Mutating a helical minibinder against a plant ADP-ribosylation factor

The starting design is a helical minibinder of 63 residues that lays its first and third helices against the N-terminal end of its target, an ADP-ribosylation factor from flowering plants (Mesangiospermae).

Target sequence: MGQAFRKLFDSVFGNAEMRVVMLGLDAAGKTTILYKLQIGEVLSTVPTIGFNMEKVQYKNVVFIVWDVGGQEKLRPLWRHYFNNTDGLIYVVDSLDRERIGKAKAEFQTIINDPFMLNSVILVFANKQDMKGAMTPREVCEGLGLLELKNRKWHIQGTCALKGDGLYEGLDWLASTLKETKNIGFSSFLNSF

Starting binder sequence: MTKKMLLFFAYLGYILFKRKGNEEAKETFRRMIIALKKVENEEEIKKAEKRLEKEIQYYLDNQ

This is the structural model for those sequences.
Amino acid sequence: MGQAFRKLFDSVFGNAEMRVVMLGLDAAGKTTILYKLQIGEVLSTVPTIGFNMEKVQYKNVVFIVWDVGGQEKLRPLWRHYFNNTDGLIYVVDSLDRERIGKAKAEFQTIINDPFMLNSVILVFANKQDMKGAMTPREVCEGLGLLELKNRKWHIQGTCALKGDGLYEGLDWLASTLKETKNIGFSSFLNSF
Amino acid sequence: MTKKMLLFFAYLGYILFKRKGNEEAKETFRRMIIALKKVENEEEIKKAEKRLEKEIQYYLDNQ
């Protein structure tokens, strides 16, 4: 195989972006998480479609971030961004016991979308540093995570302001996504 | 290289430069896909391989 063909193959597959969607109700801490991970380059914003969305690139991962639980009539537009999504980060404000039911409803709608059925799920139970916060176990139960079948998921307690728990959660996500991509990549090559 | 493999690489070229927004490169690889579908013998395959390799190198060097 000539050098040009190998270089092209590597450009498409070796540098393929991982697409991670970060969602959660407003005020859950999504922007703080992005800052703590030193994710700083905004590629685009899409204010003209009626909800705030940020597209941020870090190495080979593209983060697409927006608030859920707002204008439900805009949900069909979300499916455009779920397509080709490798991972979901769902951020929960652990202090917000009042809205855990709303967070669950949005979460369950998202993970049952046909484009999200193969996505790897990471939940950040954020604001663990605050007195009275739900434990990660309480958030897990509140979202219905224990009832999920045949889904790869992990819940991680975090304090985004201090950065606590962020690396641990993302390490799990990256390792799990790497396994998923390796399986898909292998199958693709075997079809030659 | 087989016709099937050449079509695969032409399609990869199309995908890559569609992603990059390079319309000239994208159209070049699109036309090469069409031409490759009509290739029937080993001599044409060897010519197509050289042409495809040259175009891949050119657009990778000029991105």

The interface is mostly hydrophobic. The binder's Met1 and, from its first helix, Phe8, Phe9, Leu12 and Leu16 cover the target's Met1, Phe5, Leu8, Phe9, Ser11, Val12 and Phe13. From the binder's third helix, Glu49, Leu52, Glu53 and Ile56 gather around the target's Phe5, while Ile56, Gln57 and Leu60 line the target's Ala4, Lys7 and Leu8. All structures here are predicted, and every verdict on binding is computed from them rather than measured. Each variant is made from, and compared with, the best design so far, called the baseline. Mutations always refer to the binder.

1. The combination F9L, L16H and L60F scores below the starting design. The binder's Phe9 had covered the target's Met1 and Phe5, Leu16 its Leu8, Ser11 and Val12, and Leu60 its Lys7 and Leu8. The variant cannot be placed on the target with confidence, so there are no new contacts to read. A lost ring, a polar imidazole and extra bulk could each disturb this greasy surface, and their effects cannot be separated. The baseline stays.

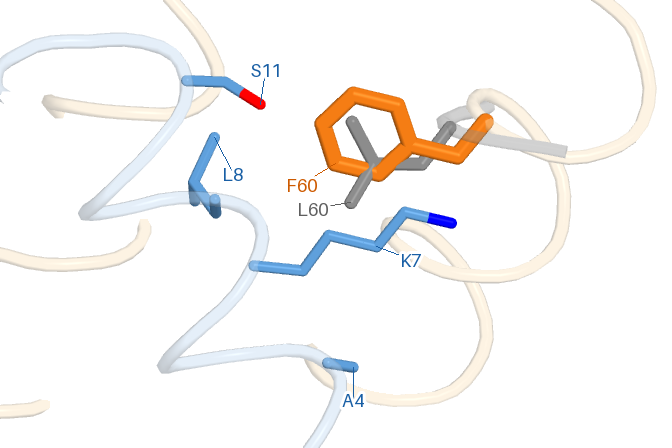
L60F near the target's Ala4, Lys7, Leu8 and Ser11, with the variant laid onto the earlier pose; the old side chain is gray, the new one orange and target residues blue. Only one of the repeated predictions is pictured each time, with dashes for its possible hydrogen bonds; the text goes by what most predictions agree on, which may be fewer bonds.

2. I56W is predicted to bind worse. The binder's Ile56 fits against Ala4, Phe5 and Leu8 of the target, and with tryptophan there the model finds no reliable arrangement. The indole is probably too large for a space that isoleucine already fills, and Ile56 is kept.

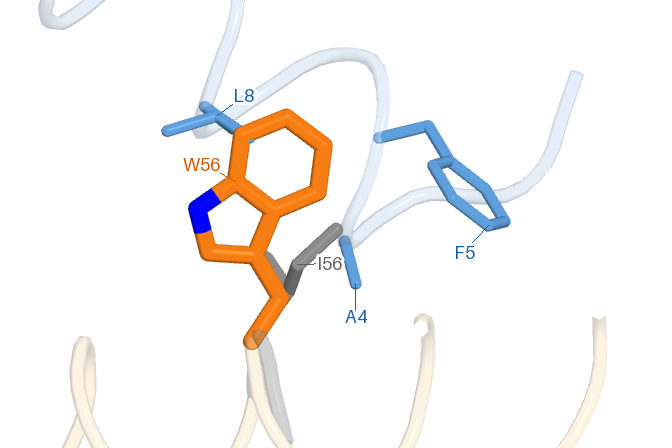
I56W laid onto the earlier pose, with the target's Ala4, Phe5 and Leu8.

3. K4Y scores level with the baseline. The binder's Lys4 has no lasting contact, whereas Tyr4, in a shifted pose, meets Phe185 and Leu189 near the target's C-terminus. The binder's Phe8 also reaches Phe185, and its Tyr11 lies against the target's Ile183 and hydrogen-bonds to that residue's backbone. An aromatic ring suits this hydrophobic tail, but the new contacts bring no net gain and the mutation is dropped.

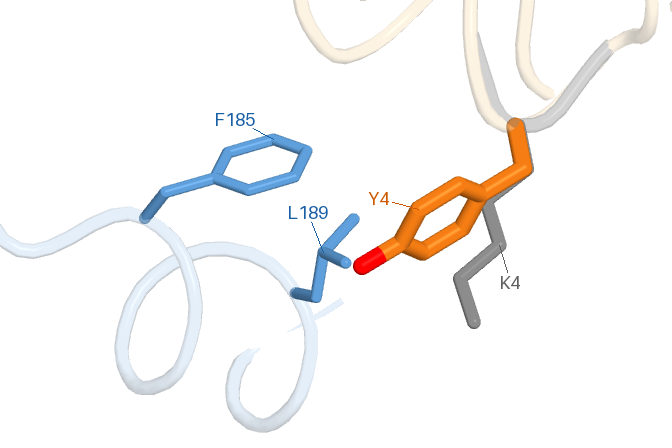
K4Y with the target's Phe185 and Leu189, the old binder laid onto the new pose.

4. F8V is predicted to be harmless, scoring about the same as the baseline. The binder's Phe8 rests on the target's Phe9, a contact that the much shorter valine might struggle to make. However, the variant's placement is uncertain, so the tie is weak evidence that the ring is dispensable. Phe8 remains.

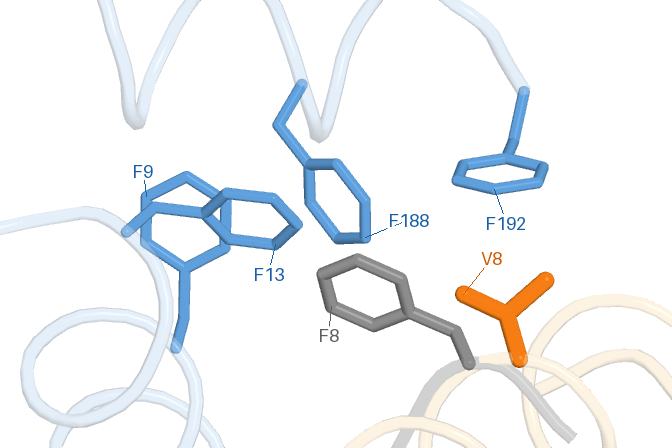
F8V with the target's Phe9, Phe13, Phe188 and Phe192.

5. With K4R, the design is predicted to bind far better. Where lysine had no stable partner, the binder's Arg4 lies along the target's Gln38 and hydrogen-bonds to the backbone of Gly40. The binder's Met5 also gains the target's Tyr58, and its Phe8 gains Gln38 and Ile39. Both side chains are positive, so the likely advantage is arginine's reach and its flat guanidinium group, well suited to donating hydrogen bonds to an exposed loop. This seems to give the first helix a second foothold beyond the target's N-terminus. The variant becomes the baseline.

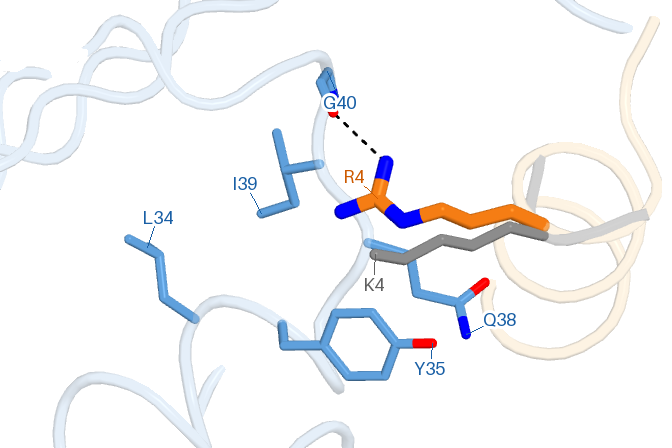
K4R with the target's Leu34, Tyr35, Gln38, Ile39 and Gly40, the old binder laid onto the new pose.

6. L12M scores below the new baseline. The binder's Leu12 now sits among the target's Leu8, Phe9, Val12, Phe13 and Tyr167, and methionine keeps all of these except Phe9. Branched leucine plausibly fills this hydrophobic hollow more snugly than a slender, flexible chain, so it is retained.

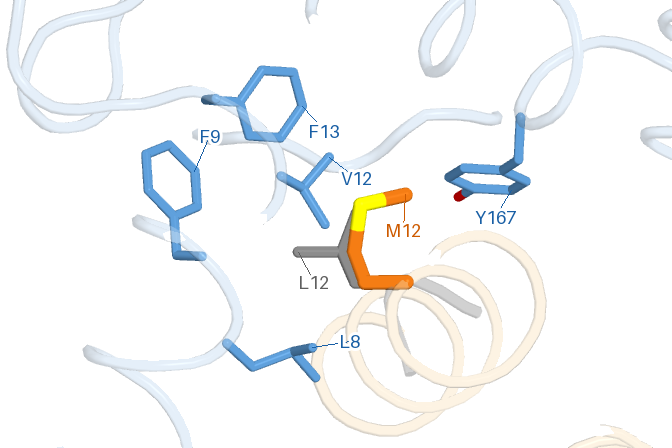
L12M amid the target's Leu8, Phe9, Val12, Phe13 and Tyr167.

7. K18H is predicted to be very harmful. The binder's Lys18 only grazes the target's Glu168, and histidine makes no persistent contact. Losing a positive charge near an acidic residue may contribute, but so faint a contact does not explain so large a drop. Lys18 stays.

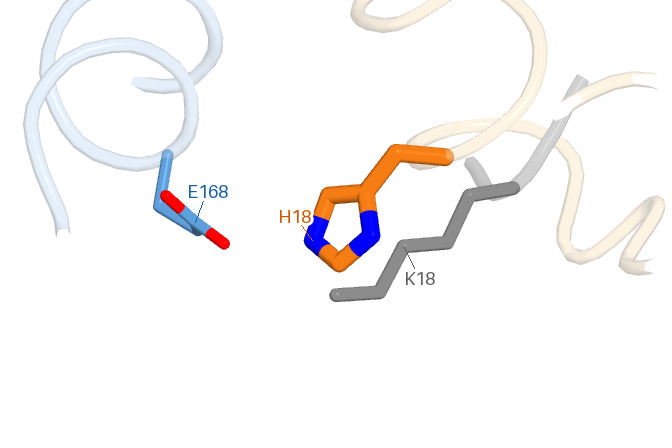
K18H and the target's Glu168.

8. Y11W scores far below the baseline. The binder's Tyr11 had leaned on the target's Tyr167. The pose now moves, and Trp11 lies against the target's Ile183, Phe185 and Phe188, with a hydrogen bond to the Ile183 backbone. The binder's Leu7, Phe8 and Ile33 join it on this tail, while Arg4 and Phe8 let go of the target's Gln38, and Met5 of its Tyr58. The large indole appears to favor the tail at the expense of the foothold that came with Arg4. The mutation is discarded.

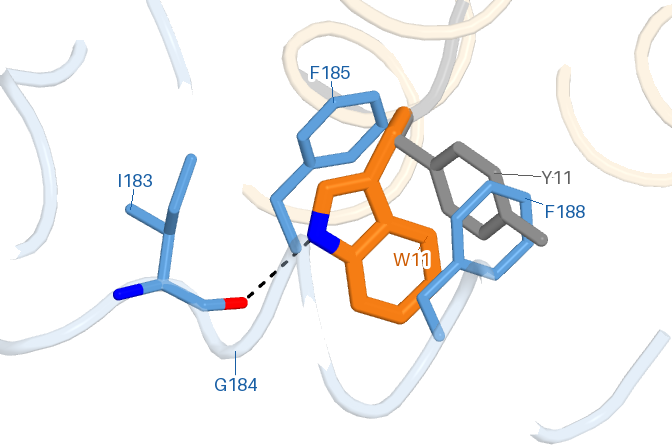
Y11W with the target's Ile183, Gly184, Phe185 and Phe188, the old binder laid onto the new pose.

9. For E53W, predicted binding is much worse. The binder's Glu53 flanks the target's Phe5, presumably using the nonpolar stem of its side chain. Tryptophan might seem a natural partner for that ring, yet the variant yields no trustworthy pose. Crowding at the target's N-terminus is one possible cause, and the glutamate is kept.

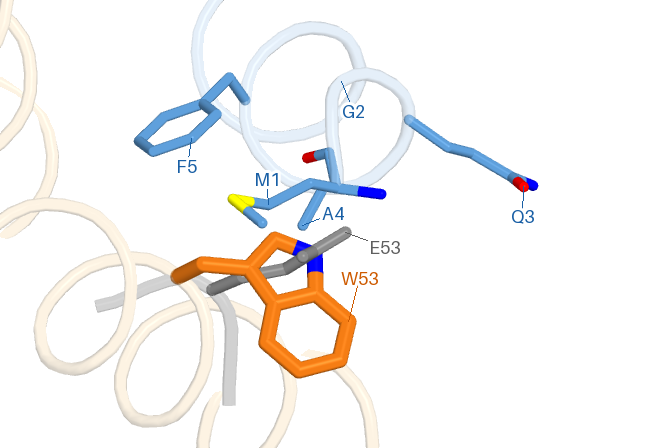
E53W beside the target's Met1, Gly2, Gln3, Ala4 and Phe5.

10. Together, R4Q, F9Q and L60G are predicted to be strongly harmful. In the baseline, the binder's Arg4 holds the target's Gln38 and Gly40, its Phe9 touches Met1, Phe5, Leu8 and Tyr58, and its Leu60 covers Lys7 and Leu8. The variant's position on the target is unresolved. It gives up a guanidinium group and an aromatic ring and puts glycine in a helix, any of which could be costly, so no one mutation can be blamed. None is carried forward.

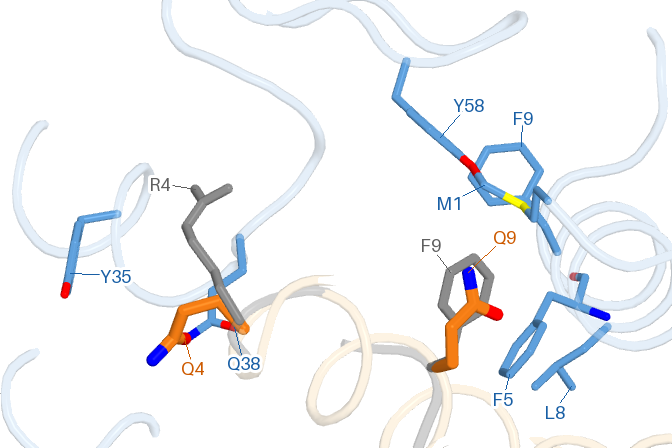
R4Q and F9Q laid onto the earlier pose, with the target's Met1, Phe5, Leu8, Phe9, Tyr35, Gln38 and Tyr58.

11. The variant with Y11R, I15A and L16Y scores above the baseline. The binder's Arg11 keeps tyrosine's contact with the target's Tyr167. Ala15 still meets the target's Tyr167 and Glu168 but, unlike isoleucine, stops short of Asp171, and Tyr16 covers the target's Leu8, Ser11 and Val12 as leucine did. Elsewhere, the binder's Phe8, Phe9 and Leu12 lose the target's Gln38, Tyr58 and Phe9, respectively, so the contacts alone do not account for the gain. Adding positive charge and removing hydrophobic bulk may suit this acidic part of the target, though the credit cannot be divided. All three mutations enter the baseline.

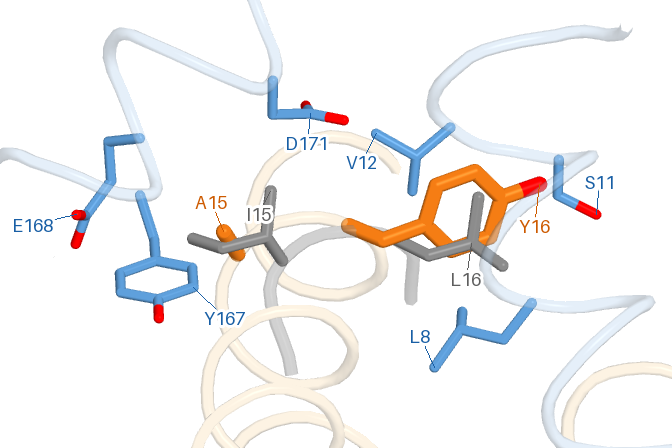
L16Y and I15A with the target's Leu8, Ser11, Val12, Tyr167, Glu168 and Asp171.

12. N41T leaves predicted binding essentially unchanged. Position 41 is in a binder loop, where neither asparagine nor threonine engages the target, as one might expect for a neutral swap of small polar residues. The baseline keeps Asn41.

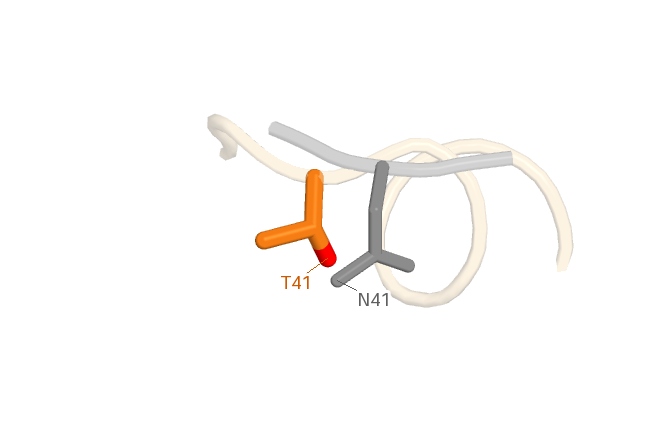
N41T, with no target residue close enough to be drawn.

13. F8R is predicted to bind far worse. The binder's Phe8 now nestles among the target's Phe9, Ile39 and Tyr167, and with arginine the complex is no longer modelled convincingly. Since valine was tolerated, albeit uncertainly and on an earlier baseline, the trouble may be a charge among nonpolar groups more than the missing ring. Phe8 is retained.

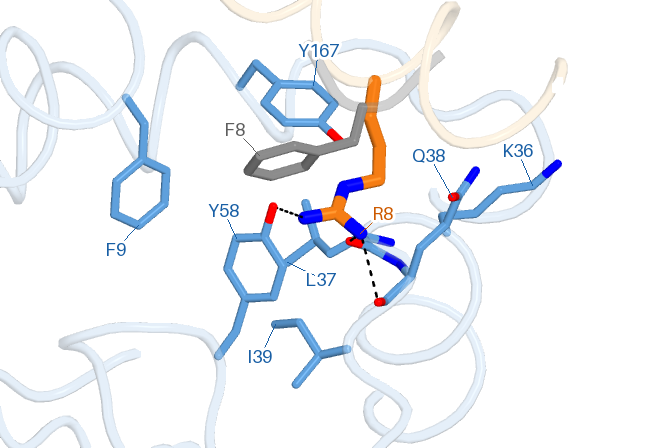
F8R with the target's Phe9, Lys36, Leu37, Gln38, Ile39, Tyr58 and Tyr167.

14. R11F scores below the baseline. Phenylalanine touches the target's Tyr167 just as arginine does, but the binder's Leu12 loses its own contact with that ring. This variant isolates position 11 and shows that arginine is preferred to phenylalanine. Along with the tryptophan result, it suggests that a flexible cation suits the acidic surroundings better than a nonpolar ring. Arg11 stays.

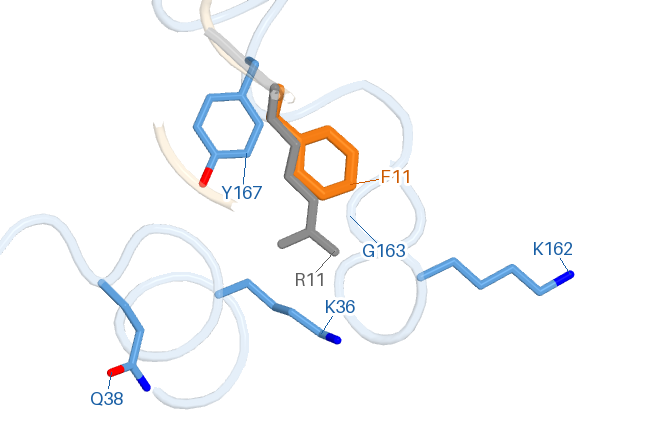
R11F with the target's Lys36, Gln38, Lys162, Gly163 and Tyr167.

15. M5Q is predicted to be helpful. The binder's Met5 only skims the target's Gln38 and Gly40, and Gln5 is just as lightly in touch with Ile39. The larger changes are nearby: the binder's Arg4 gains a hydrogen bond to the target's Gln38 backbone, its Phe8 reaches Leu37, and its Phe9 reaches Ile39. In exchange, the binder's Leu12 loses the target's Tyr167, and Lys18 loses a salt bridge that it makes with Glu168 in this baseline. A polar side chain at this edge may let the helix settle more closely on the loop. Gln5 joins the baseline.

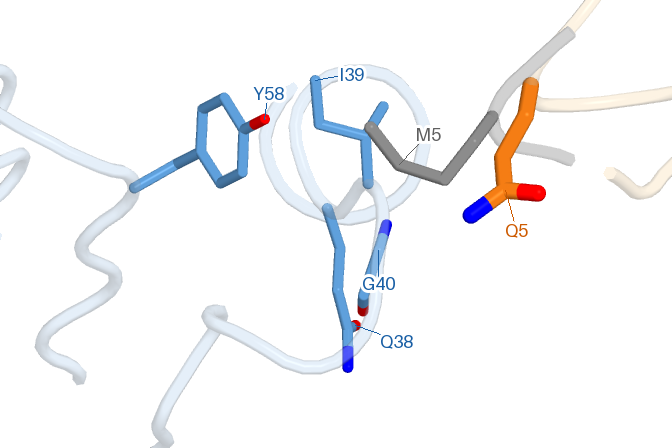
M5Q with the target's Gln38, Ile39, Gly40 and Tyr58.

16. K37E is predicted to bind better. Lys37, on the binder's second helix, has no regular contact with the target, while Glu37 comes just within reach of the target's Lys162. The contact is marginal, so a reasonable inference is that reversing the charge turns a longer-range repulsion into an attraction. The mutation is kept.

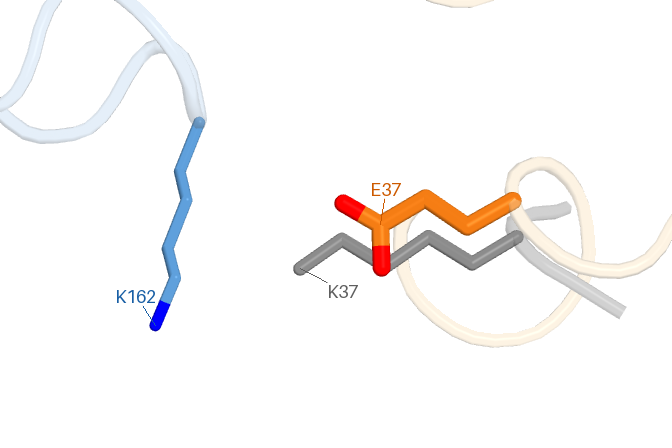
K37E and the target's Lys162.

This last variant is the best overall. It carries K4R, M5Q, Y11R, I15A, L16Y and K37E, scores far above the starting design, and has a confidently predicted interface.

Final binder sequence: MTKRQLLFFARLGYAYFKRKGNEEAKETFRRMIIALEKVENEEEIKKAEKRLEKEIQYYLDNQ

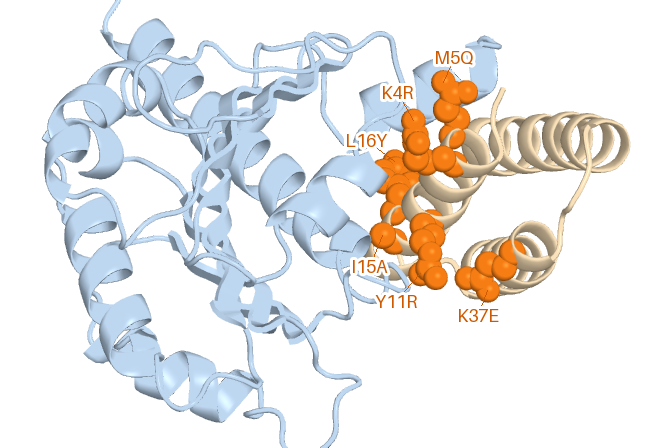
The whole final complex, with the target pale blue, the binder pale orange and the side chains that differ from the start as orange spheres.

The predictions favor, first, a close hydrophobic fit around the target's N-terminal helix, especially Phe5, Leu8, Phe9 and Val12. The binder supplies it with Phe8, Phe9, a branched Leu12 and Tyr16 on one helix, and Leu52, Ile56 and Leu60 on the other, with Glu49 and Glu53 flanking the target's Phe5.

Second, they favor a hold on the target's stretch from Tyr35 to Gly40. Arginine at binder position 4 gives the clearest single gain, and in the final model it hydrogen-bonds to Tyr35 and the Gln38 backbone. Beside it, polar Gln5 and the rings of Phe8 and Phe9 meet the target's Ile39.

Third, they favor complementary charge from the target's Lys162 to Asp171. In the final model, the binder's Arg11 lies on Tyr167, hydrogen-bonds to the Lys162 backbone and forms a salt bridge with Asp164, while its Arg19 pairs with Asp171. A small Ala15 fits against the target's Tyr167 and Glu168, and lysine at binder position 18 and glutamate at 37 are preferred, although neither makes a firm contact in that model.

The predictions argue against tryptophan at binder positions 11, 53 and 56, phenylalanine at 11, arginine at 8, methionine at 12 and histidine at 18. Aromatic mutations that draw the binder toward the target's C-terminal tail add contacts without improving predicted binding.